The target is a glutaredoxin domain-containing protein from Hanseniaspora.

Target sequence: MPITYEQAKAEVEQIISSNKLVLFTASWCPDCVYVKEVLTKHDVLDKFFVWELANYEKGSDDFKTYCKVWFEQACGQQNIPLLFTDGVYFGTEHQIRSWEKNDKIEKNINKFFH

Starting antibody Fv: VH: QVQLQQSGPGLVKPSGTLSLTCAVSGADDDIVYFLSWVRQSPGRGLEWIGGINSEGTTNYSPSLKSRVTMSVDQPKNQFSLHLTSVTAADTAVYYCARSEPLEAYWGQGTLVTVSS VL: DIQLTQSPSSLSVSVGDRVTITCRASQAIFNFLAWYQQKPGKAPKLLLYAASRLASGVPSRFSGSGSGTDFTLTISSLQPEDFATYYCQHFLPPIFFGGGTKVEIK

Modelled complex:
Amino acid sequence: MPITYEQAKAEVEQIISSNKLVLFTASWCPDCVYVKEVLTKHDVLDKFFVWELANYEKGSDDFKTYCKVWFEQACGQQNIPLLFTDGVYFGTEHQIRSWEKNDKIEKNINKFFH
Amino acid sequence: QVQLQQSGPGLVKPSGTLSLTCAVSGADDDIVYFLSWVRQSPGRGLEWIGGINSEGTTNYSPSLKSRVTMSVDQPKNQFSLHLTSVTAADTAVYYCARSEPLEAYWGQGTLVTVSS
Amino acid sequence: DIQLTQSPSSLSVSVGDRVTITCRASQAIFNFLAWYQQKPGKAPKLLLYAASRLASGVPSRFSGSGSGTDFTLTISSLQPEDFATYYCQHFLPPIFFGGGTKVEIK
């Protein structure tokens, strides 16, 4: 049975509502690689549920498309990486680059746990 | 400290255009945010009109989208609402708001009356 | 469209009472619900987000619960400054508010 938009939406929403921190990524995406490297450098990547688009079935091109539609509606853009805390969108690689430049990675990530 | 200061006329003629501006100061530019206009009237409570996110993507309330335009003037840190073809039903207190991941900030509110 | 139905629309209570306000969504919204407090002549103030997380500076007598369609705001012991109108909000665009619950002095 082909997946529907509502099924893809429910899966994404379940992930972001069930995990304290979520990072939506794809292994081929250079910005996603950058974000993972920075978060690893600061020993905070393991605090994230790391969602990987490549782990989804190849025959689910509709799943990828529907996730992008949902991202556009919820975040105002469909490009990954996307970062969530307690279901709330908080960043892309842009925020991670700025926080790294200003030495705020650990400070800002740790705020979400209190 | 983030502050939202609203400006614009409080009286608009029927069939005219309601125009409001919200000046945002003290906000952190390295986080995501969503700027909204919300209105409130005794008969309808709080009603979201629409907003613009930090990426510039607009979202408008389905019931109002045919009459609504919003824009951001980034050099001035100003967020504007235009609502066309107004009637008495558009009389309300209008608020601008800024949503951040952990915080929300609201303007002081502007009563706009639609009357000839 | 998401419809949010708050109950009750108003209640009369005394200082010290436990207050419970409910919000029911017309479809499942997981934890994408916020609660706002509004006093006359003032803008709404965020109390809780993600159904149960307290906003900065909000007293611990406020709590939230629920997921899916049924959500609850609780004030464990009402204080004089808590007389206000309370709104639930689904915060993913398009954004919708509940009709409000007015909490008044008995």

All structures here are computer models, and every effect on binding is predicted from them rather than measured.

The first variant, L:P93G, is predicted to weaken binding greatly. (H: and L: mark the antibody's heavy and light chains, each numbered sequentially; target residues have no prefix.) L:Pro93 in CDR-L3 only grazes Gln73, yet with glycine the complex cannot be modelled reliably. Proline may matter because it restrains the loop.

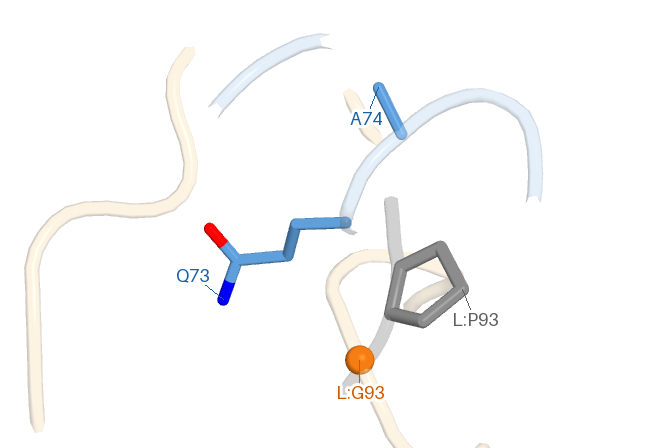
L:P93G near Gln73 and Ala74, with the old side chain gray, the new one orange and target residues blue. Dashes in these pictures mark polar contacts in a single prediction; the discussion ignores those that don't recur across predictions.

Together, H:D30H and L:F30N are predicted to impair binding. H:Asp30 in CDR-H1 hydrogen-bonds to Ser98, bonds through backbone to Trp99 and forms a salt bridge with Lys104. Histidine makes backbone hydrogen bonds with Gln95, Trp99 and Asn108 and rests on Asn102, but loses the Ser98 and Lys104 interactions. In CDR-L1, asparagine keeps the phenylalanine's contacts with Glu13 and Ser17 but not Gln14. Either replacement could be responsible.

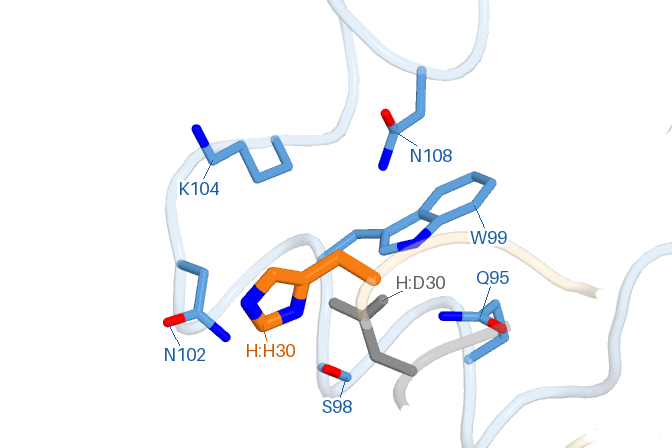
H:D30H with Gln95, Ser98, Trp99, Asn102, Lys104 and Asn108.

Predicted affinity decreases sharply with H:V32S. This CDR-H1 valine lies against Tyr89 and Phe90 on a target strand. Serine gives no dependable pose, plausibly because a small polar side chain covers the aromatic patch poorly.

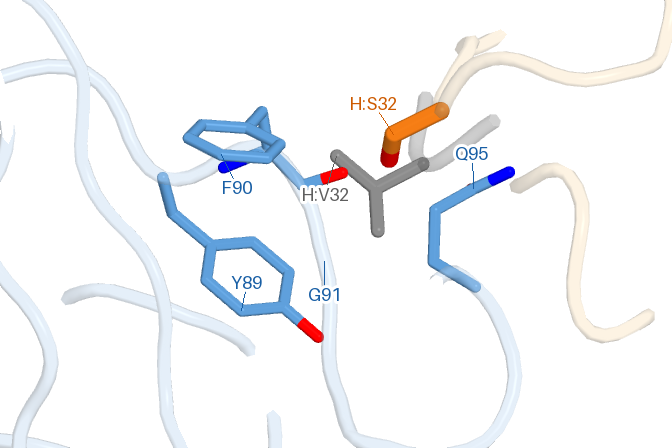
H:V32S beside Tyr89 and Phe90.

At the same position, H:V32P is predicted to impair binding severely, again leaving the pose uncertain. Proline is nonpolar, but its ring constrains the backbone and removes the amide hydrogen. The site seems to require valine's shape as well as its hydrophobicity.

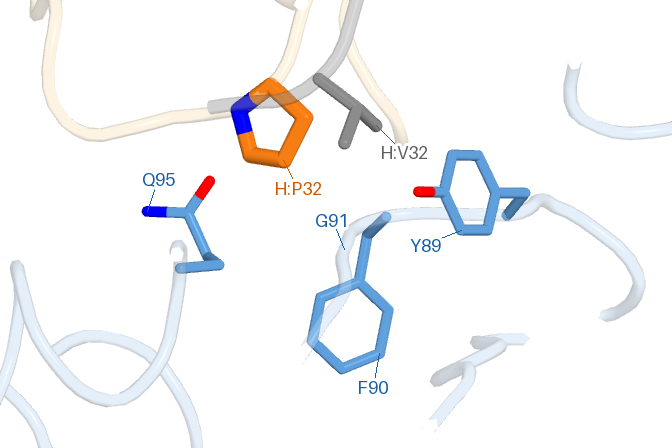
H:V32P with Tyr89, Phe90, Gly91 and Gln95.

Combining H:D30G with L:R53M is predicted to weaken binding greatly. The pair removes two salt bridges: H:Asp30 to Lys104, and L:Arg53 in CDR-L2 to Asp86. Methionine would relieve the like-charge proximity of L:Arg53 and Lys20, but no reliable complex emerges, and the two effects cannot be separated.

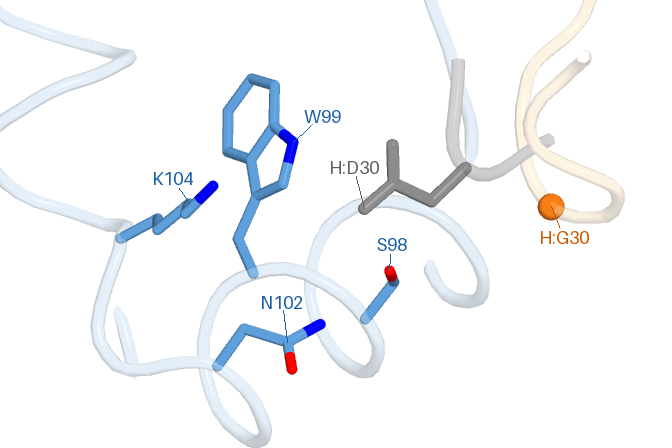
H:D30G near Ser98, Trp99 and Lys104.

L:F32H leaves predicted affinity about the same. The CDR-L1 phenylalanine sits against Glu13, Ile16 and Gly87, whereas histidine only brushes Trp70, Ala74 and Gly87. L:Phe30 now reaches Ile16 and L:Leu92 meets Ala74, while H:Asn53 and H:Thr57 lose their hold on Cys75 and Gly76. These gains and losses may cancel, and the starting design remains the running best.

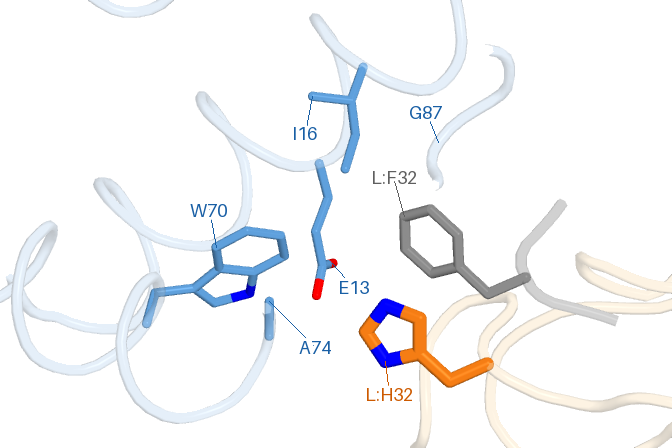
L:F32H among Glu13, Ile16, Trp70, Ala74 and Gly87.

The variant carrying H:E55R and H:P101Y is predicted to impair binding. In CDR-H2, arginine exchanges the glutamate's packing against Gln77 for glancing contacts. In CDR-H3, tyrosine lies on Phe112 where proline lay on Phe90, and neighbouring H:Leu102 loses Phe112. The larger ring may simply displace a useful contact, though neither replacement is tested alone.

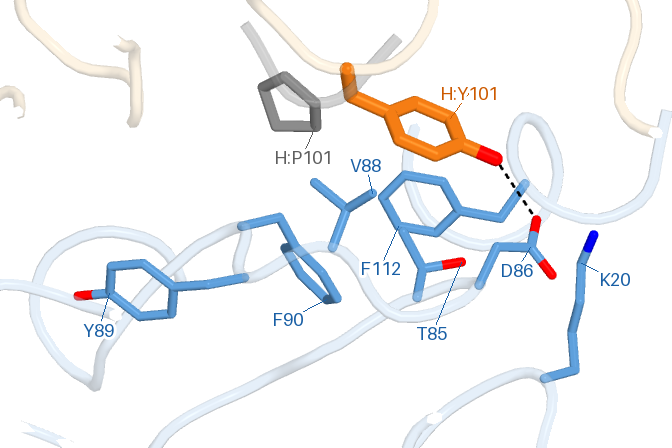
H:P101Y with Val88, Phe90, Phe112 and nearby target residues.

With L:F32L, predicted affinity decreases. Leucine retains none of the phenylalanine's contacts with Glu13, Ile16 and Gly87 and finds no steady partner. Since histidine is tolerated, a flat ring may count for more here than hydrophobicity alone.

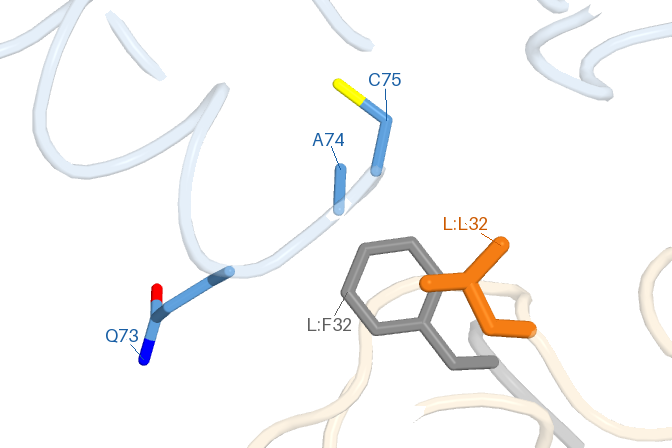
L:F32L near Gln73, Ala74 and Cys75, with the old binder laid onto the new pose.

A large decrease in predicted affinity follows H:D30R, and the model settles on no trustworthy pose. A long, positive side chain replaces the short carboxylate that serves Ser98 and Lys104. It probably fits poorly and may be repelled by the lysine.

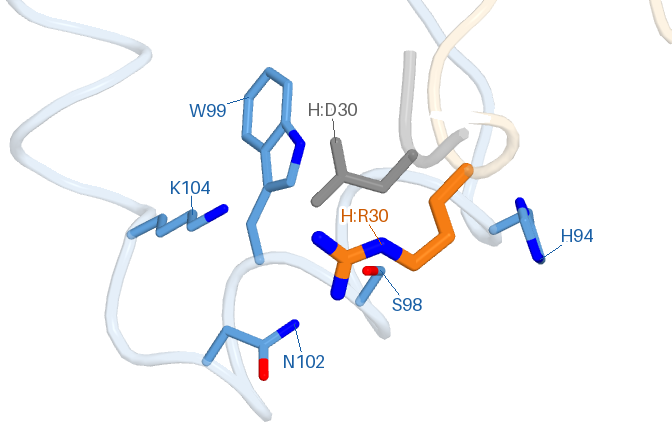
H:D30R near Ser98, Trp99 and Lys104, with the variant laid onto the earlier design's pose.

L:F30L is predicted to leave binding essentially unchanged. Phenylalanine spans Glu13, Gln14 and Ser17 on a target helix, while leucine touches only Glu13. The broader contact with this polar surface apparently adds little, and the replacement is not kept.

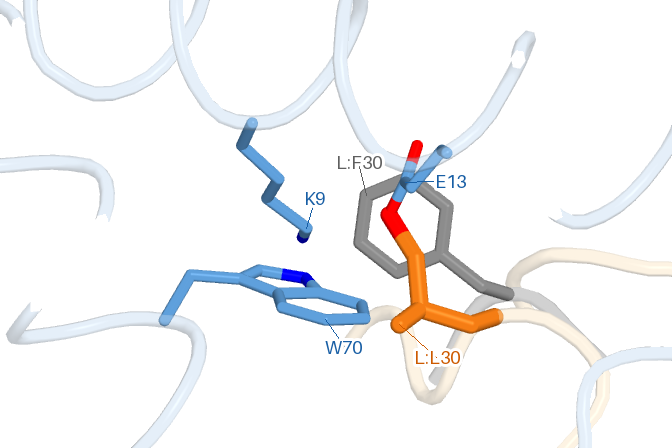
L:F30L with Lys9, Glu13 and Trp70, the old binder laid onto the new pose.

H:D30V is predicted to weaken binding. Valine cannot reproduce the aspartate's polar side-chain interactions and makes no lasting target contact. Adjacent H:Ile31 gains a contact with Gln95, which seems insufficient compensation.

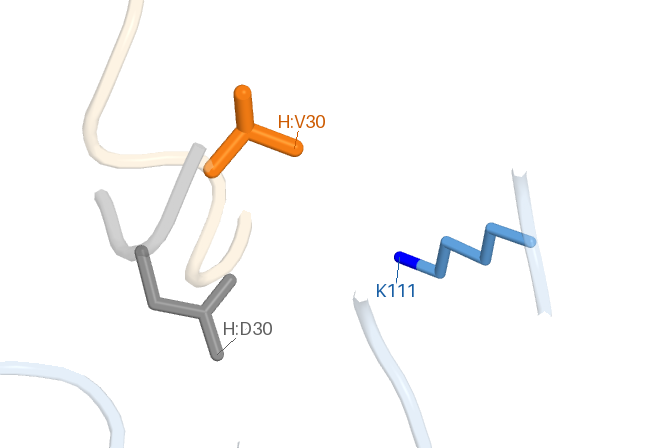
H:D30V and Lys111, with the old binder laid onto the new pose.

H:E55L is predicted to strengthen binding. Both glutamate and leucine rest against Gln77 in a target loop, so the contacts alone do not explain the gain. Leucine may be easier to shield from water than a carboxylate with no charged partner. This variant becomes the running best.

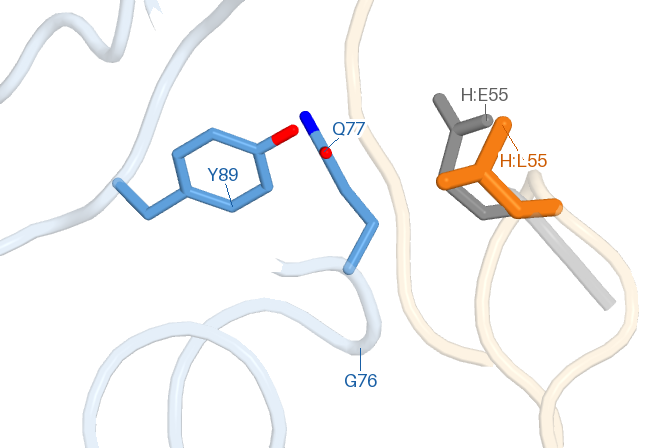
H:E55L beside Gly76, Gln77 and Tyr89.

On that background, predicted affinity decreases with H:D30T. Aspartate engages Ser98, Trp99 and Lys104, but threonine merely skims Gln95 and Ser98. Its hydroxyl appears to be no substitute for the carboxylate's geometry and charge.

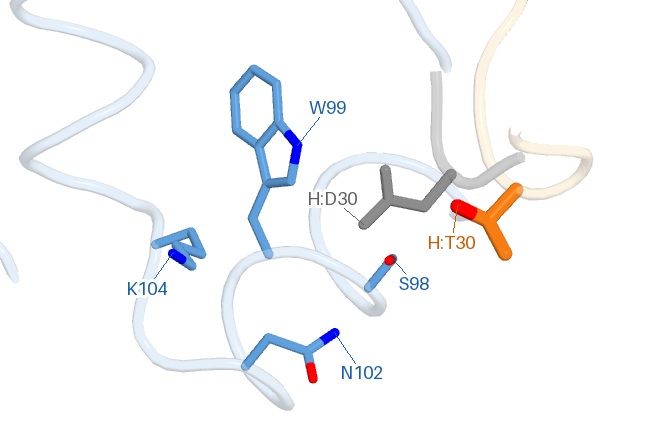
H:D30T with Ser98, Trp99, Asn102 and Lys104.

H:N59W is predicted to improve binding. This CDR-H2 asparagine has no steady partner, whereas tryptophan covers Gln73, Cys75 and Gly76 and hydrogen-bonds to the Gln73 backbone. Its broad ring and NH donor seem well suited to the end of a helix. Elsewhere, H:Val32 gains a backbone-to-backbone hydrogen bond with Phe90, H:Leu55 reaches Tyr89 and H:Pro101 meets Val88, although the salt bridge from H:Asp30 to Lys104 is lost. The tryptophan joins H:Leu55 in the running best.

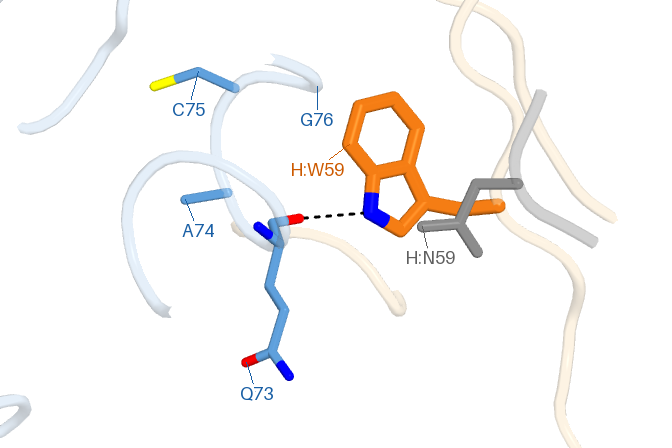
H:N59W alongside Gln73, Ala74, Cys75 and Gly76.

Predicted affinity increases when L:Y49G and L:L92R are made together. Glycine gives up the framework tyrosine's contact with Asp86, and L:Arg53 stops packing there, though its salt bridge survives. In CDR-L3, leucine has only marginal contact with Glu13 and Gly87, while arginine lies against Trp70 and hydrogen-bonds to the Gly87 backbone. Arginine suits an aromatic face beside a backbone carbonyl, but its share of the gain is not isolated. Both replacements enter the running best.

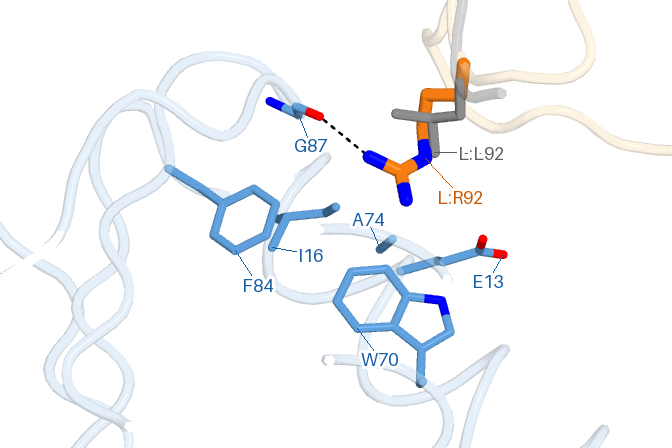
L:L92R with Trp70, Gly87 and surrounding target residues.

H:N53I is predicted to impair binding severely, with no reliable pose. The CDR-H2 asparagine hydrogen-bonds to the Cys75 backbone, which an isoleucine side chain cannot do. That bond also disappears with L:F32H at no net cost, so poor accommodation of the branched side chain may contribute.

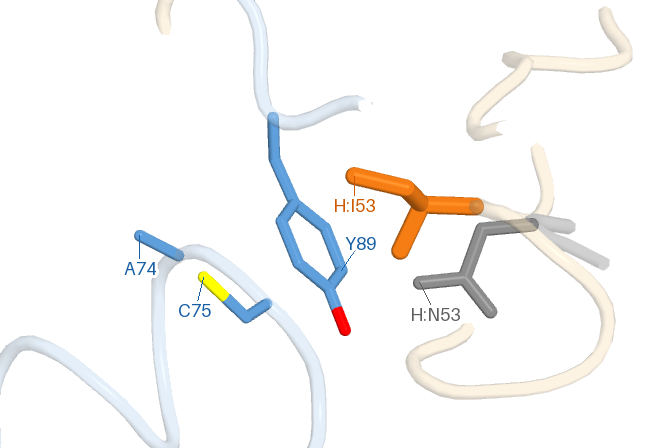
H:N53I near Ala74, Cys75 and Tyr89, with the variant laid onto the earlier design's pose.

With H:V32T, predicted affinity decreases steeply and the placement of the antibody becomes uncertain. Valine now both packs against Tyr89 and Phe90 and pairs with the Phe90 backbone. Threonine has nearly the same shape but swaps a methyl for a hydroxyl. Taken with serine and proline, this suggests a need for both nonpolar packing and an ordinary backbone.

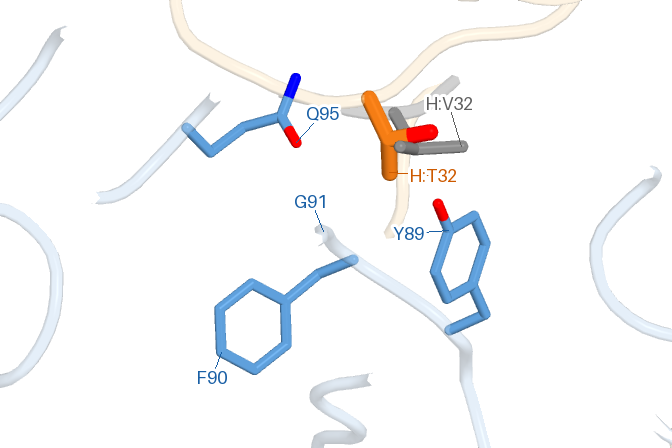
H:V32T next to Tyr89 and Phe90.

Pairing L:F30Y with L:P93L is predicted to weaken binding greatly and yields no dependable model. L:Phe30 lies along Ala10, Glu13, Gln14 and Ser17, while L:Pro93 has no steady contact. The earlier glycine result makes loss of the proline a plausible cause, but the tyrosine's added hydroxyl cannot be excluded.

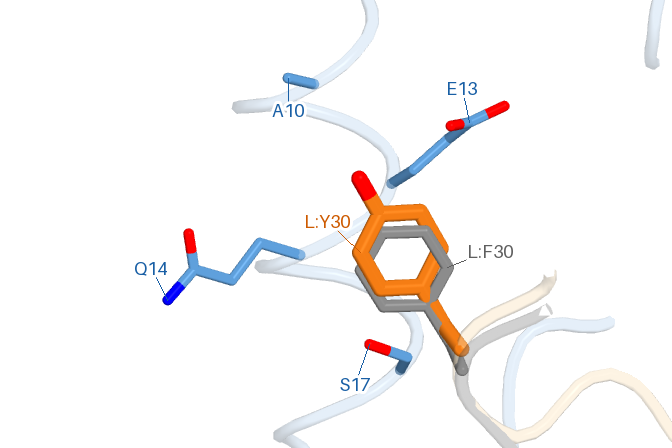
L:F30Y with Ala10, Glu13, Gln14 and Ser17.

The best design overall carries H:E55L, H:N59W, L:Y49G and L:L92R. Its interface is modelled with confidence, and its predicted affinity is far higher than that of the starting antibody.

Final design: VH: QVQLQQSGPGLVKPSGTLSLTCAVSGADDDIVYFLSWVRQSPGRGLEWIGGINSLGTTWYSPSLKSRVTMSVDQPKNQFSLHLTSVTAADTAVYYCARSEPLEAYWGQGTLVTVSS VL: DIQLTQSPSSLSVSVGDRVTITCRASQAIFNFLAWYQQKPGKAPKLLLGAASRLASGVPSRFSGSGSGTDFTLTISSLQPEDFATYYCQHFRPPIFFGGGTKVEIK

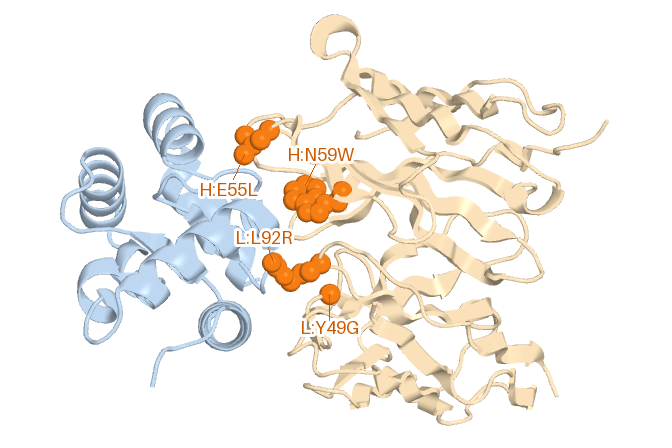
The final complex, with the target pale blue, the binder pale orange and side chains that differ from the start as orange spheres.

On this target, the predictions favor nonpolar cover for the strand from Val88 to Phe90. Valine at H:32 is central, supported by H:Ile31, H:Leu55, H:Pro101 and L:Phe91, while H:Leu102 covers Lys111 and Phe112. Around this core, they favor side chains that hydrogen-bond to the target backbone: asparagine at H:53 for Cys75, tryptophan at H:59 for Gln73, and arginine at L:92 for Gly87, the last tested only with glycine at L:49. Aspartate is preferred at H:30, beside Ser98 and Trp99, and L:Arg53 supplies a positive partner for Asp86. A flat ring suits L:32, whereas L:30 tolerates leucine.

The predictions argue against polar residues or proline at H:32, against exchanging H:Asp30 for a positive or neutral residue, and against isoleucine at H:53. They also favor keeping L:Pro93, which seems to matter despite scarcely meeting the target.